Q: What surface of the target does this minibinder cover?

A: It covers a helical patch and the neighbouring strands and loop of a PadR family transcriptional regulator from Oscillospiraceae. All structures and binding outcomes here are computed predictions, not measurements.

Q: The target sequence is: MANGEPTKKVSVELLCLSLLQEKDMYGYEMSQEIFRRSGGLLSMAEAAIYMSMYRLVKRGVVTDRRELSGDVKSRVRVYYHLTESGMEYFQEILADYKRSAQGMQNFFAYHTEDDHERN

The 94-residue binder starts as: GELEKAKKEQDKFFDVAKEFLKKNGYTKVSDELKNALAAELEKNGYEVTARKEKEGDEEASRYVSYKDGEPVNAIYVWFDENGDPQVVPAPAHP

Co-folded model of the target and the binder:
């Protein structure tokens, strides 16, 4: 429900860049990790990931390269790599997200007497 | 070697789509574009499937080429905020 809605969406950029700071990945791999690490609560269409990666490549935040897969099919995969300037951008958007997330948590914690009445 | 040959074949597929979009004034994803680009790819000798995909307010169309029944190349086509067409690699699966 929250994914794909126009306001309050989890940023595809934020999640993908977080993964890329760990290692280079291809788009499907990032899609699988987002779903797995979120316990299935975040699901992103492959198209959204590839569209975001294209924009980030044009901006120099990531680079791409094509490699053959190591399996029997030996298909071309596009791997993405987080650049040094991309790391700076990632840290900025991560900090913005953390500030916003903390604000949301503070807001809901203010209703502690309502929480007690829920029993 | 093998990688460069595979890249070259993939680039030929991309180039057909890029040239088609350059010559035609589409500004958004539509069934008309999907059908027309699929037909252009078939005219150029590719066996293709095509479908529209949507994520929130963003929309793309995905074209997958086949050789001997196996998916071999794929692209997404969408339009940026200026209405300019973009063609990017996509996973080659049905």
């Amino acid at each position: 429900m929250a994914n794909g809605e126009p306001t309050k969406k989890v940023s595809v950029e934020l999640l993908c860049l977080s993964l890329l700071q760990e290692k280079d990945m291809y788009g499907y791999e990032m899609s699988q990790e987002i779903f797995r690490r979120s316990g299935g609560l975040l699901s992103m269409a492959e198209a959204a990931i590839y569209m975001s990666m294209y924009r980030l490549v044009k901006r120099g935040v990531v680079t791409d390269r094509r490699e053959l897969s190591g399996d029997v099919k030996s298909r071309v995969r596009v791997y993405y790599h987080l650049t040094e300037s991309g790391m700076e951008y990632f840290q900025e958007i991560l900090a913005d997200y953390k500030r916003s997330a903390q604000g949301m948590q503070n807001f809901f914690a203010y209703h502690t007497e309502d929480d007690h009445e829920r029993n | 070697g093998e990688l460069e040959k595979a890249k070259k074949e993939q680039d030929k597929f991309f180039d057909v789509a890029k040239e088609f979009l350059k010559k035609n004034g589409y500004t958004k994803v539509s069934d008309e574009l999907k059908n027309a680009l699929a037909a252009e790819l078939e005219k150029n000798g590719y066996e293709v499937t095509a479908r529209k995909e949507k994520e929130g307010d963003e929309e793309a169309s995905r074209y997958v080429s086949y050789k001997d029944g196996e998916p071999v190349n794929a692209i997404y086509v969408w339009f940026d905020e200026n209405g300019d067409p973009q063609v990017v690699p996509a996973p080659a699966h049905p």

What happens with the binder changes K7I and P94D?

A: K7, in the first helix, rests against target R66, while P94 has no stable partner. Predicted affinity is higher, so this variant becomes the running best. I7 still meets R66, and D94 stays free. Removing a positive charge beside arginine may help, though neither change is tested alone.

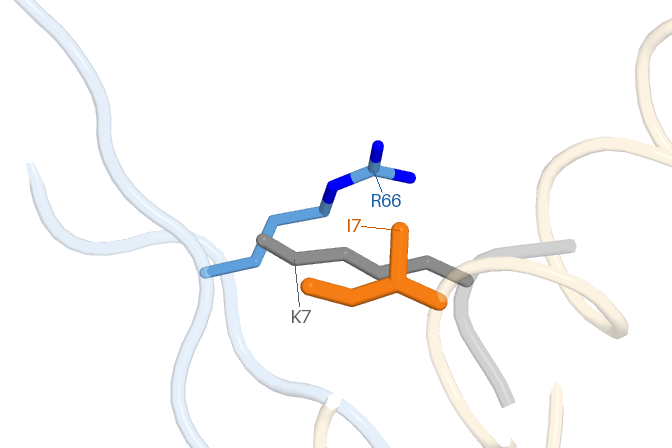
K7I beside target R66, with the old side chain gray, the new one orange and target residues blue. Throughout, dashed lines are the polar contacts of just the one model drawn; the text counts only contacts that most of the models share.

Q: Building on that, what about L3P and E70D?

A: L3 lies against target E67 and L68, and E70 against target V72. By the model, this variant is far less likely to bind. P3 keeps only L68, while D70 forms a salt bridge with target K73. Proline may disturb the first helix.

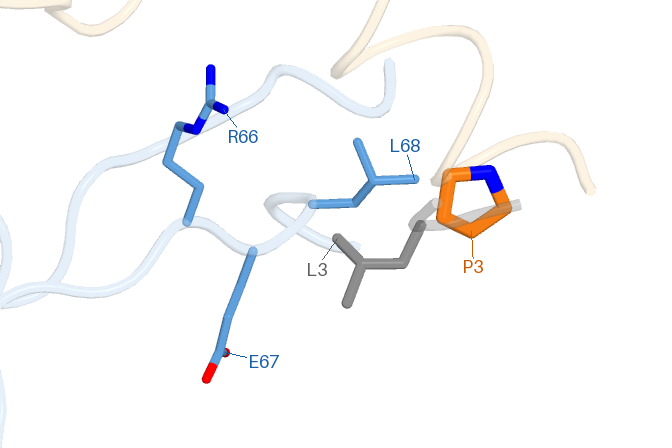
L3P with target R66, E67 and L68.

Q: And I7T with A92L?

A: I7 touches target R66; A92 touches target R75 and hydrogen-bonds to it through its backbone. Predicted affinity falls sharply. Both partners remain, but that bond disappears, perhaps because leucine crowds the binder's terminal loop.

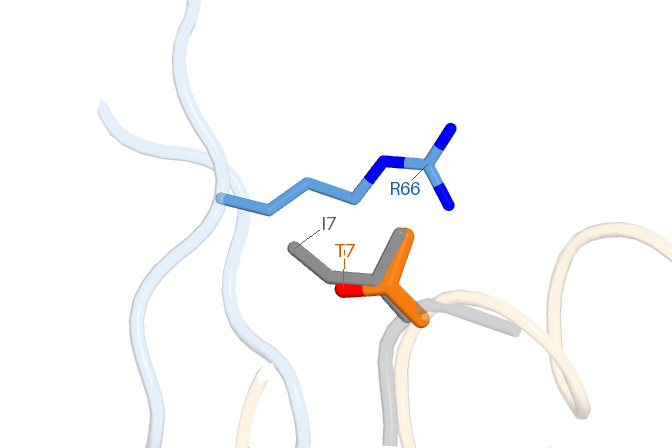
I7T beside target R66.

Q: How do P71A and Y76L fare?

A: P71's backbone bonds to target R75. Y76 sits against target E46, A47 and Y50, also bonding to A47's backbone. The model makes binding less likely. A71 keeps its bond, but L76 loses E46 and the A47 bond, suggesting that tyrosine's ring and hydroxyl fit better.

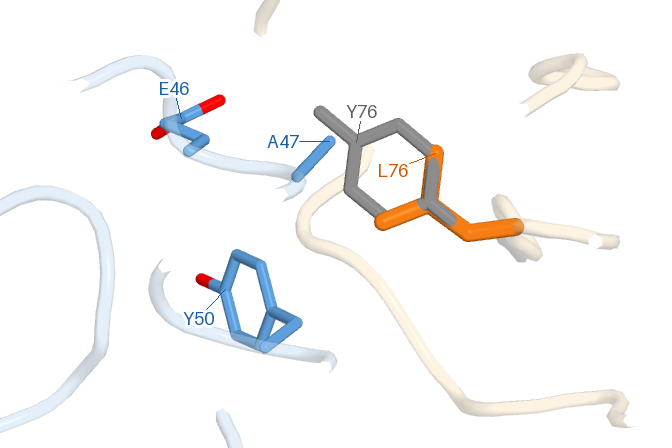
Y76L with target E46, A47 and Y50.

Q: What of I7Q, P71D and A92E?

A: I7 meets target R66, and the backbones of P71 and A92 bond to target R75. Predicted affinity is much lower. D71 gains salt bridges with target K73 and R75, yet both backbone bonds vanish. Charge pairing apparently cannot make up for the combined losses.

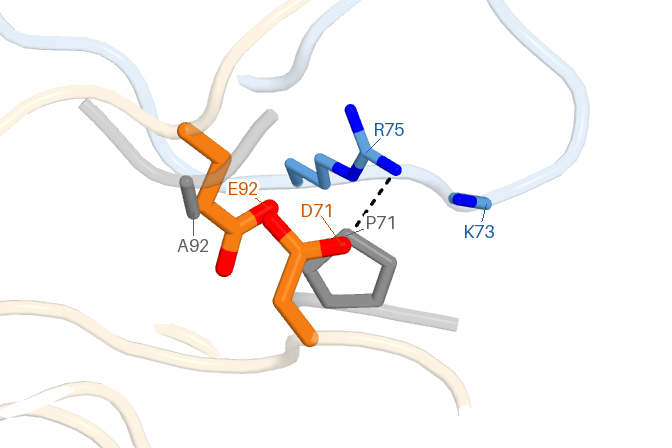
A92E and P71D near target K73 and R75.

Q: Suppose the changes are A6I, Q86L and A92Q?

A: A6 touches target S74, Q86 hydrogen-bonds to target Y54, and A92 bonds to target R75. Modelled affinity drops. I6 adds target V76, but both hydrogen bonds go, which may outweigh the extra packing.

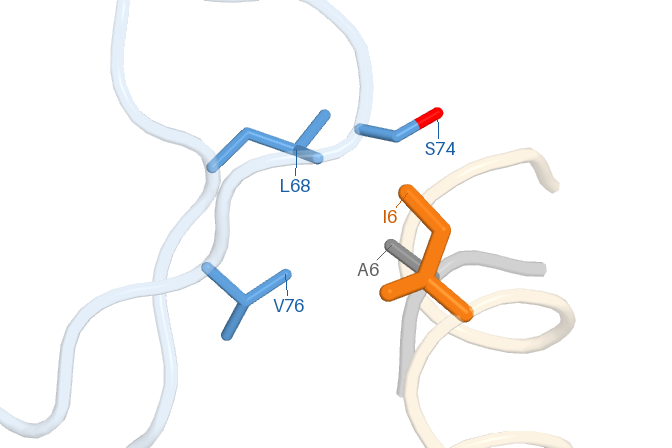
A6I with target L68, S74 and V76.

Q: What do P71A and P91D do?

A: P71 has its backbone bond to target R75, and P91 rests on target E46 and Y50. This variant is more likely to bind, by the model, and both changes carry forward. A71 keeps its bond. D91 hydrogen-bonds to target Y50 and to the backbones of target G27, Y28 and V78. A short carboxylate suits the exposed backbone amides at a helix's start, so this network plausibly explains the gain, although P91D is not isolated.

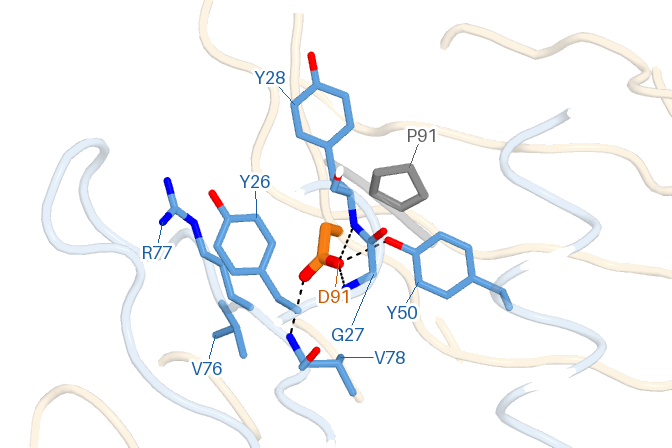
P91D among target Y26, G27, Y28, Y50, R77 and V78.

Q: And E2D with Q86K?

A: E2 leans on target L68, and Q86 bonds to target Y54. Predicted affinity is about the same, so the running best stays. D2 only grazes L68, and K86 touches Y54 without the bond, suggesting that neither original interaction is critical.

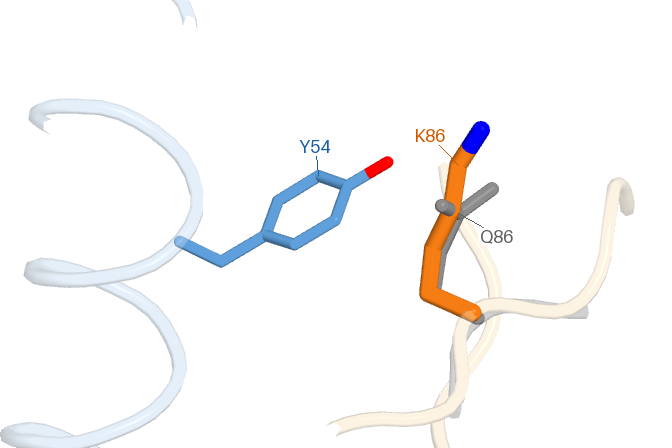
Q86K beside target Y54.

Q: What about E55Q, S61I and E70V?

A: E55 touches target A45 and A48 and bonds to A45's backbone. S61 has no lasting contact, and E70 meets target V72. The prediction hardly moves, and the variant is not kept. Q55 and V70 preserve those contacts, which apparently need no negative charge.

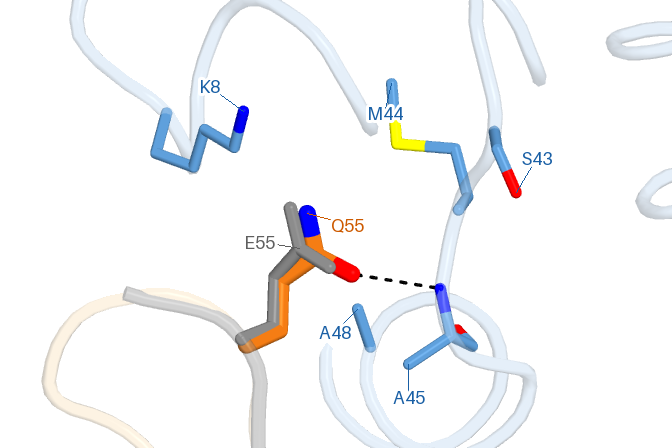
E55Q near target M44, A45 and A48.

Q: What if F14A accompanies S61I and E70V?

A: Of the old residues, only E70 steadily touches the target, at V72. Predicted affinity rises, and all three changes join the running best. V70 keeps that contact, while A14 and I61 make none. Elsewhere, binder V72, P89 and D91 gain contacts with target S74, V78 and Y28, respectively. The previous variant points to F14A, or to retaining E55, as the difference; direct contacts at the changed positions do not explain it.

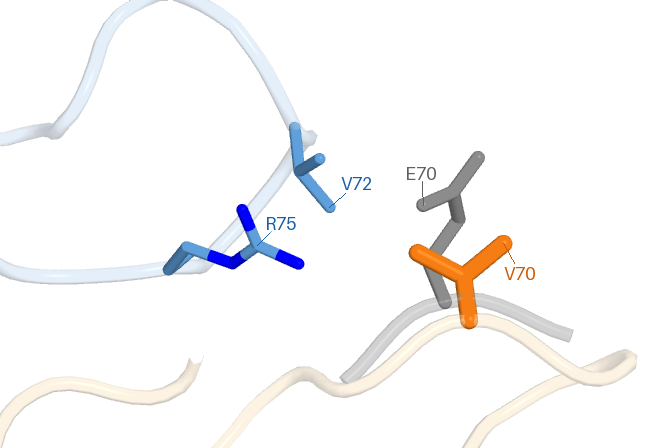
E70V with target V72 and R75.

Q: How about A6L, E58Y and D91E?

A: A6 touches target S74, E58 meets target M51 and pairs with R55, and D91 holds its hydrogen-bond network. Binding becomes less likely in the model. L6 shifts to target V76, and Y58 spreads across more surface but loses the salt bridge. E91 pairs with target R77 but gives up the bonds to the target backbone, so glutamate may be too long here.

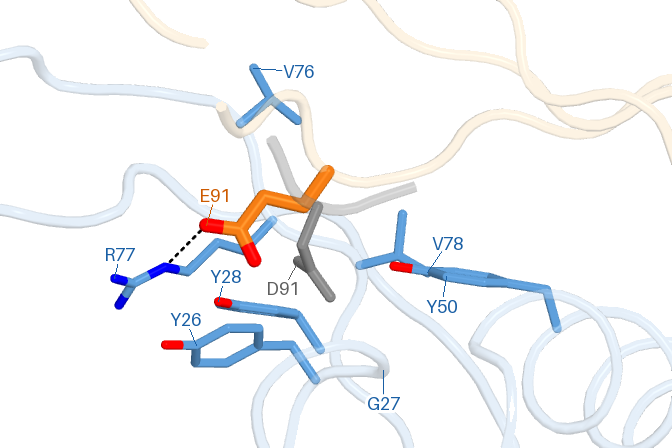
D91E among target Y26, G27, Y28, Y50, R77 and V78.

Q: And E2Y, E53D and E59R?

A: E2 touches target L68, E53 bonds to target A47's backbone, and E59 brushes target M51. Computed affinity is lower. Y2 and R59 make only marginal contact, and D53 loses the bond, possibly for lack of reach.

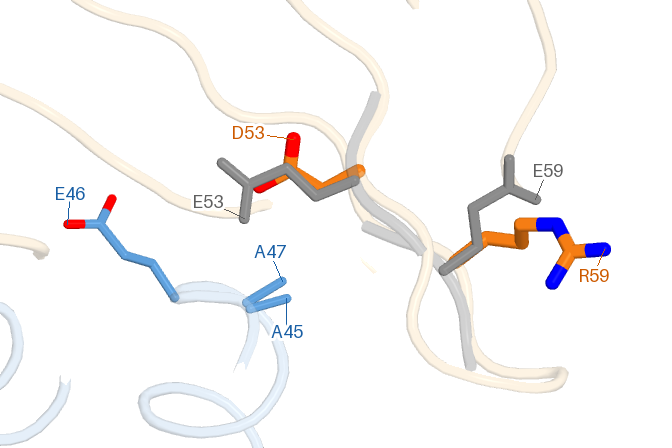
E53D and E59R with target A45, E46 and A47.

Q: What follows from I7Y and E55K?

A: I7 meets target R66, while E55 covers target M44, A45 and A48. The model rates binding far less likely. Y7 adds a bond to R66's backbone. K55 bonds to target S43's backbone instead of A45's and leaves M44 and A48. Either the reversed charge or tyrosine's bulk could be responsible.

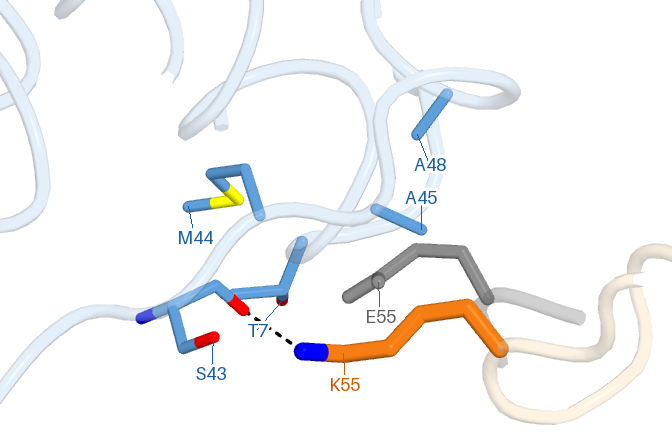
E55K near target S43, M44, A45 and A48.

Q: What about E53V with A92R?

A: E53 bonds to target A47's backbone. A92 touches target R75, and its backbone now bonds to target R77. There is a large fall in predicted affinity. Both bonds disappear: valine's side chain cannot hydrogen-bond, and arginine probably fits poorly beside the positive R75.

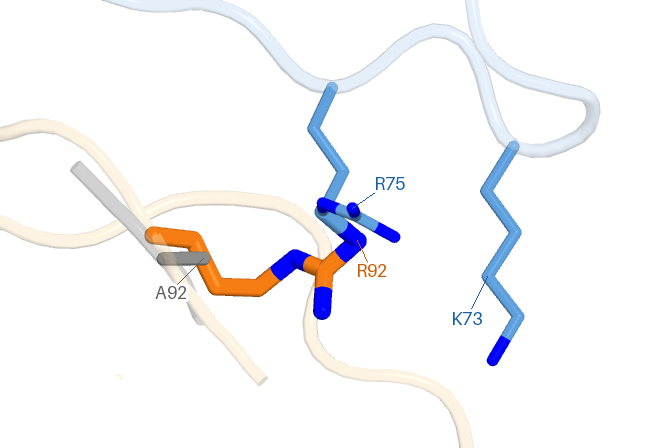
A92R near target K73 and R75.

Q: How do Q10N, A60E and A71K compare?

A: Q10 bonds to target R66 and touches V76, A60 skims target A47 and M51, and A71 bonds to target R75. Expected affinity is lower. N10 and K71 keep their contacts. E60 settles against A47 as binder E53 loses it, so the new glutamate may displace a useful neighbour.

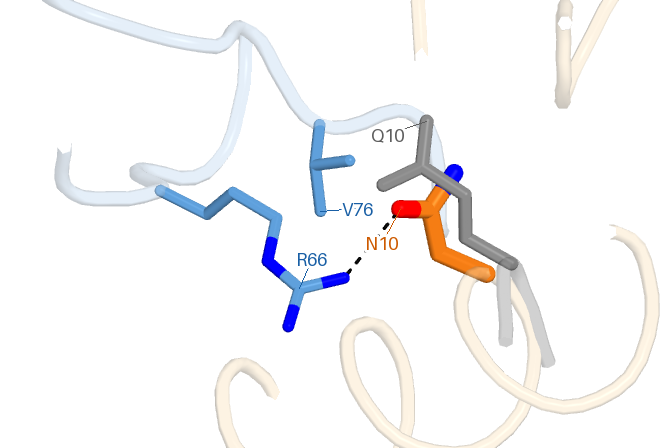
Q10N with target R66 and V76.

Q: And E55D with W78F?

A: E55 covers target M44, A45 and A48, and W78 lies against target M51 and Y54. Predicted affinity is essentially level, leaving the running best in place. D55 retains only A48, while F78 keeps both partners. A smaller aromatic ring seems sufficient.

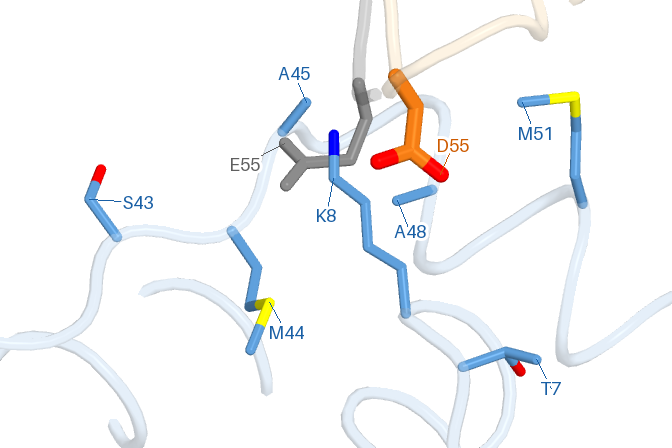
E55D near target M44, A45, A48 and M51.

Q: What happens with E2Q, A90L and A92I?

A: E2, A90 and A92 touch target L68, Y50 and R75, respectively. Modelled affinity drops steeply. Those partners remain, but I92 lacks the backbone bond to target R77, and binder E53 loses target A47. Extra bulk on both sides of binder D91 may unseat the loop.

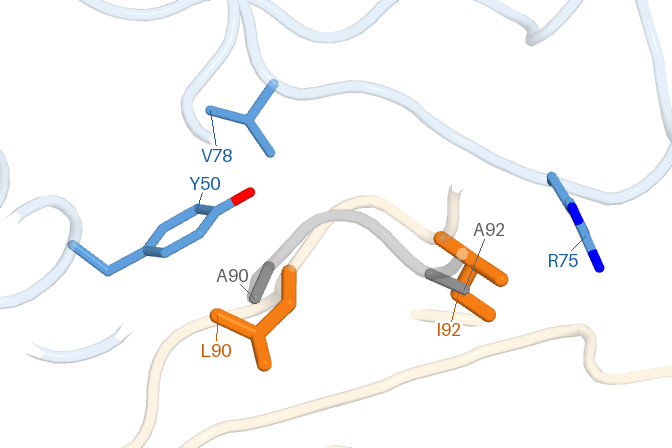
A92I and A90L with target Y50, R75 and V78.

Q: Which design is best overall?

A: The one carrying K7I, F14A, S61I, E70V, P71A, P91D and P94D. Its predicted affinity is far higher than the starting design's, and its interface is modelled with confidence.

Its sequence is: GELEKAIKEQDKFADVAKEFLKKNGYTKVSDELKNALAAELEKNGYEVTARKEKEGDEEAIRYVSYKDGVAVNAIYVWFDENGDPQVVPADAHD

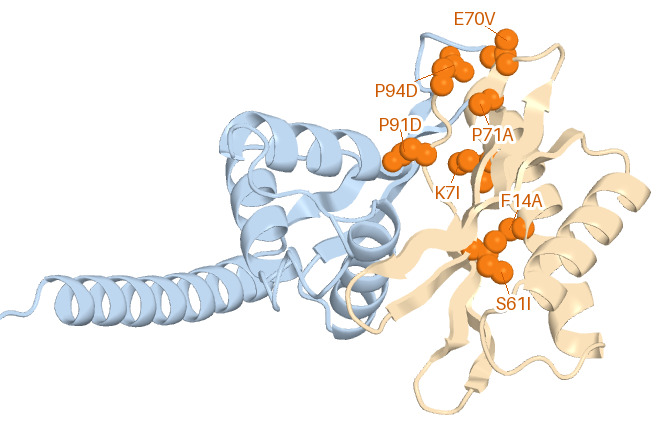
The final complex, with the target pale blue, the binder pale orange and side chains that differ from the start as orange spheres.

Q: What does this target want from a binder?

A: The predictions favor a compact terminal loop, with aspartate at binder position 91 bonding to target G27, Y28, Y50 and V78, and alanine on either side. They favor aromatic rings at binder positions 76 and 78 against the target helix bearing Y50, M51 and Y54. Nearby, binder E53 reaches target A47's backbone and binder E58 pairs with target R55, while position 55 accepts glutamate, glutamine or aspartate. Along the target's strands, binder L3 and I7 supply nonpolar packing, and binder Q10 and D11 engage target R66.

The predictions argue against enlarging binder A92: every variant that does so fares worse, though always alongside other changes. With the same caveat, they discourage proline at binder position 3, leucine at 76, lysine at 55, a shorter side chain at 53 and a longer one at 91. Trading backbone hydrogen bonds for new salt bridges does not appear to pay.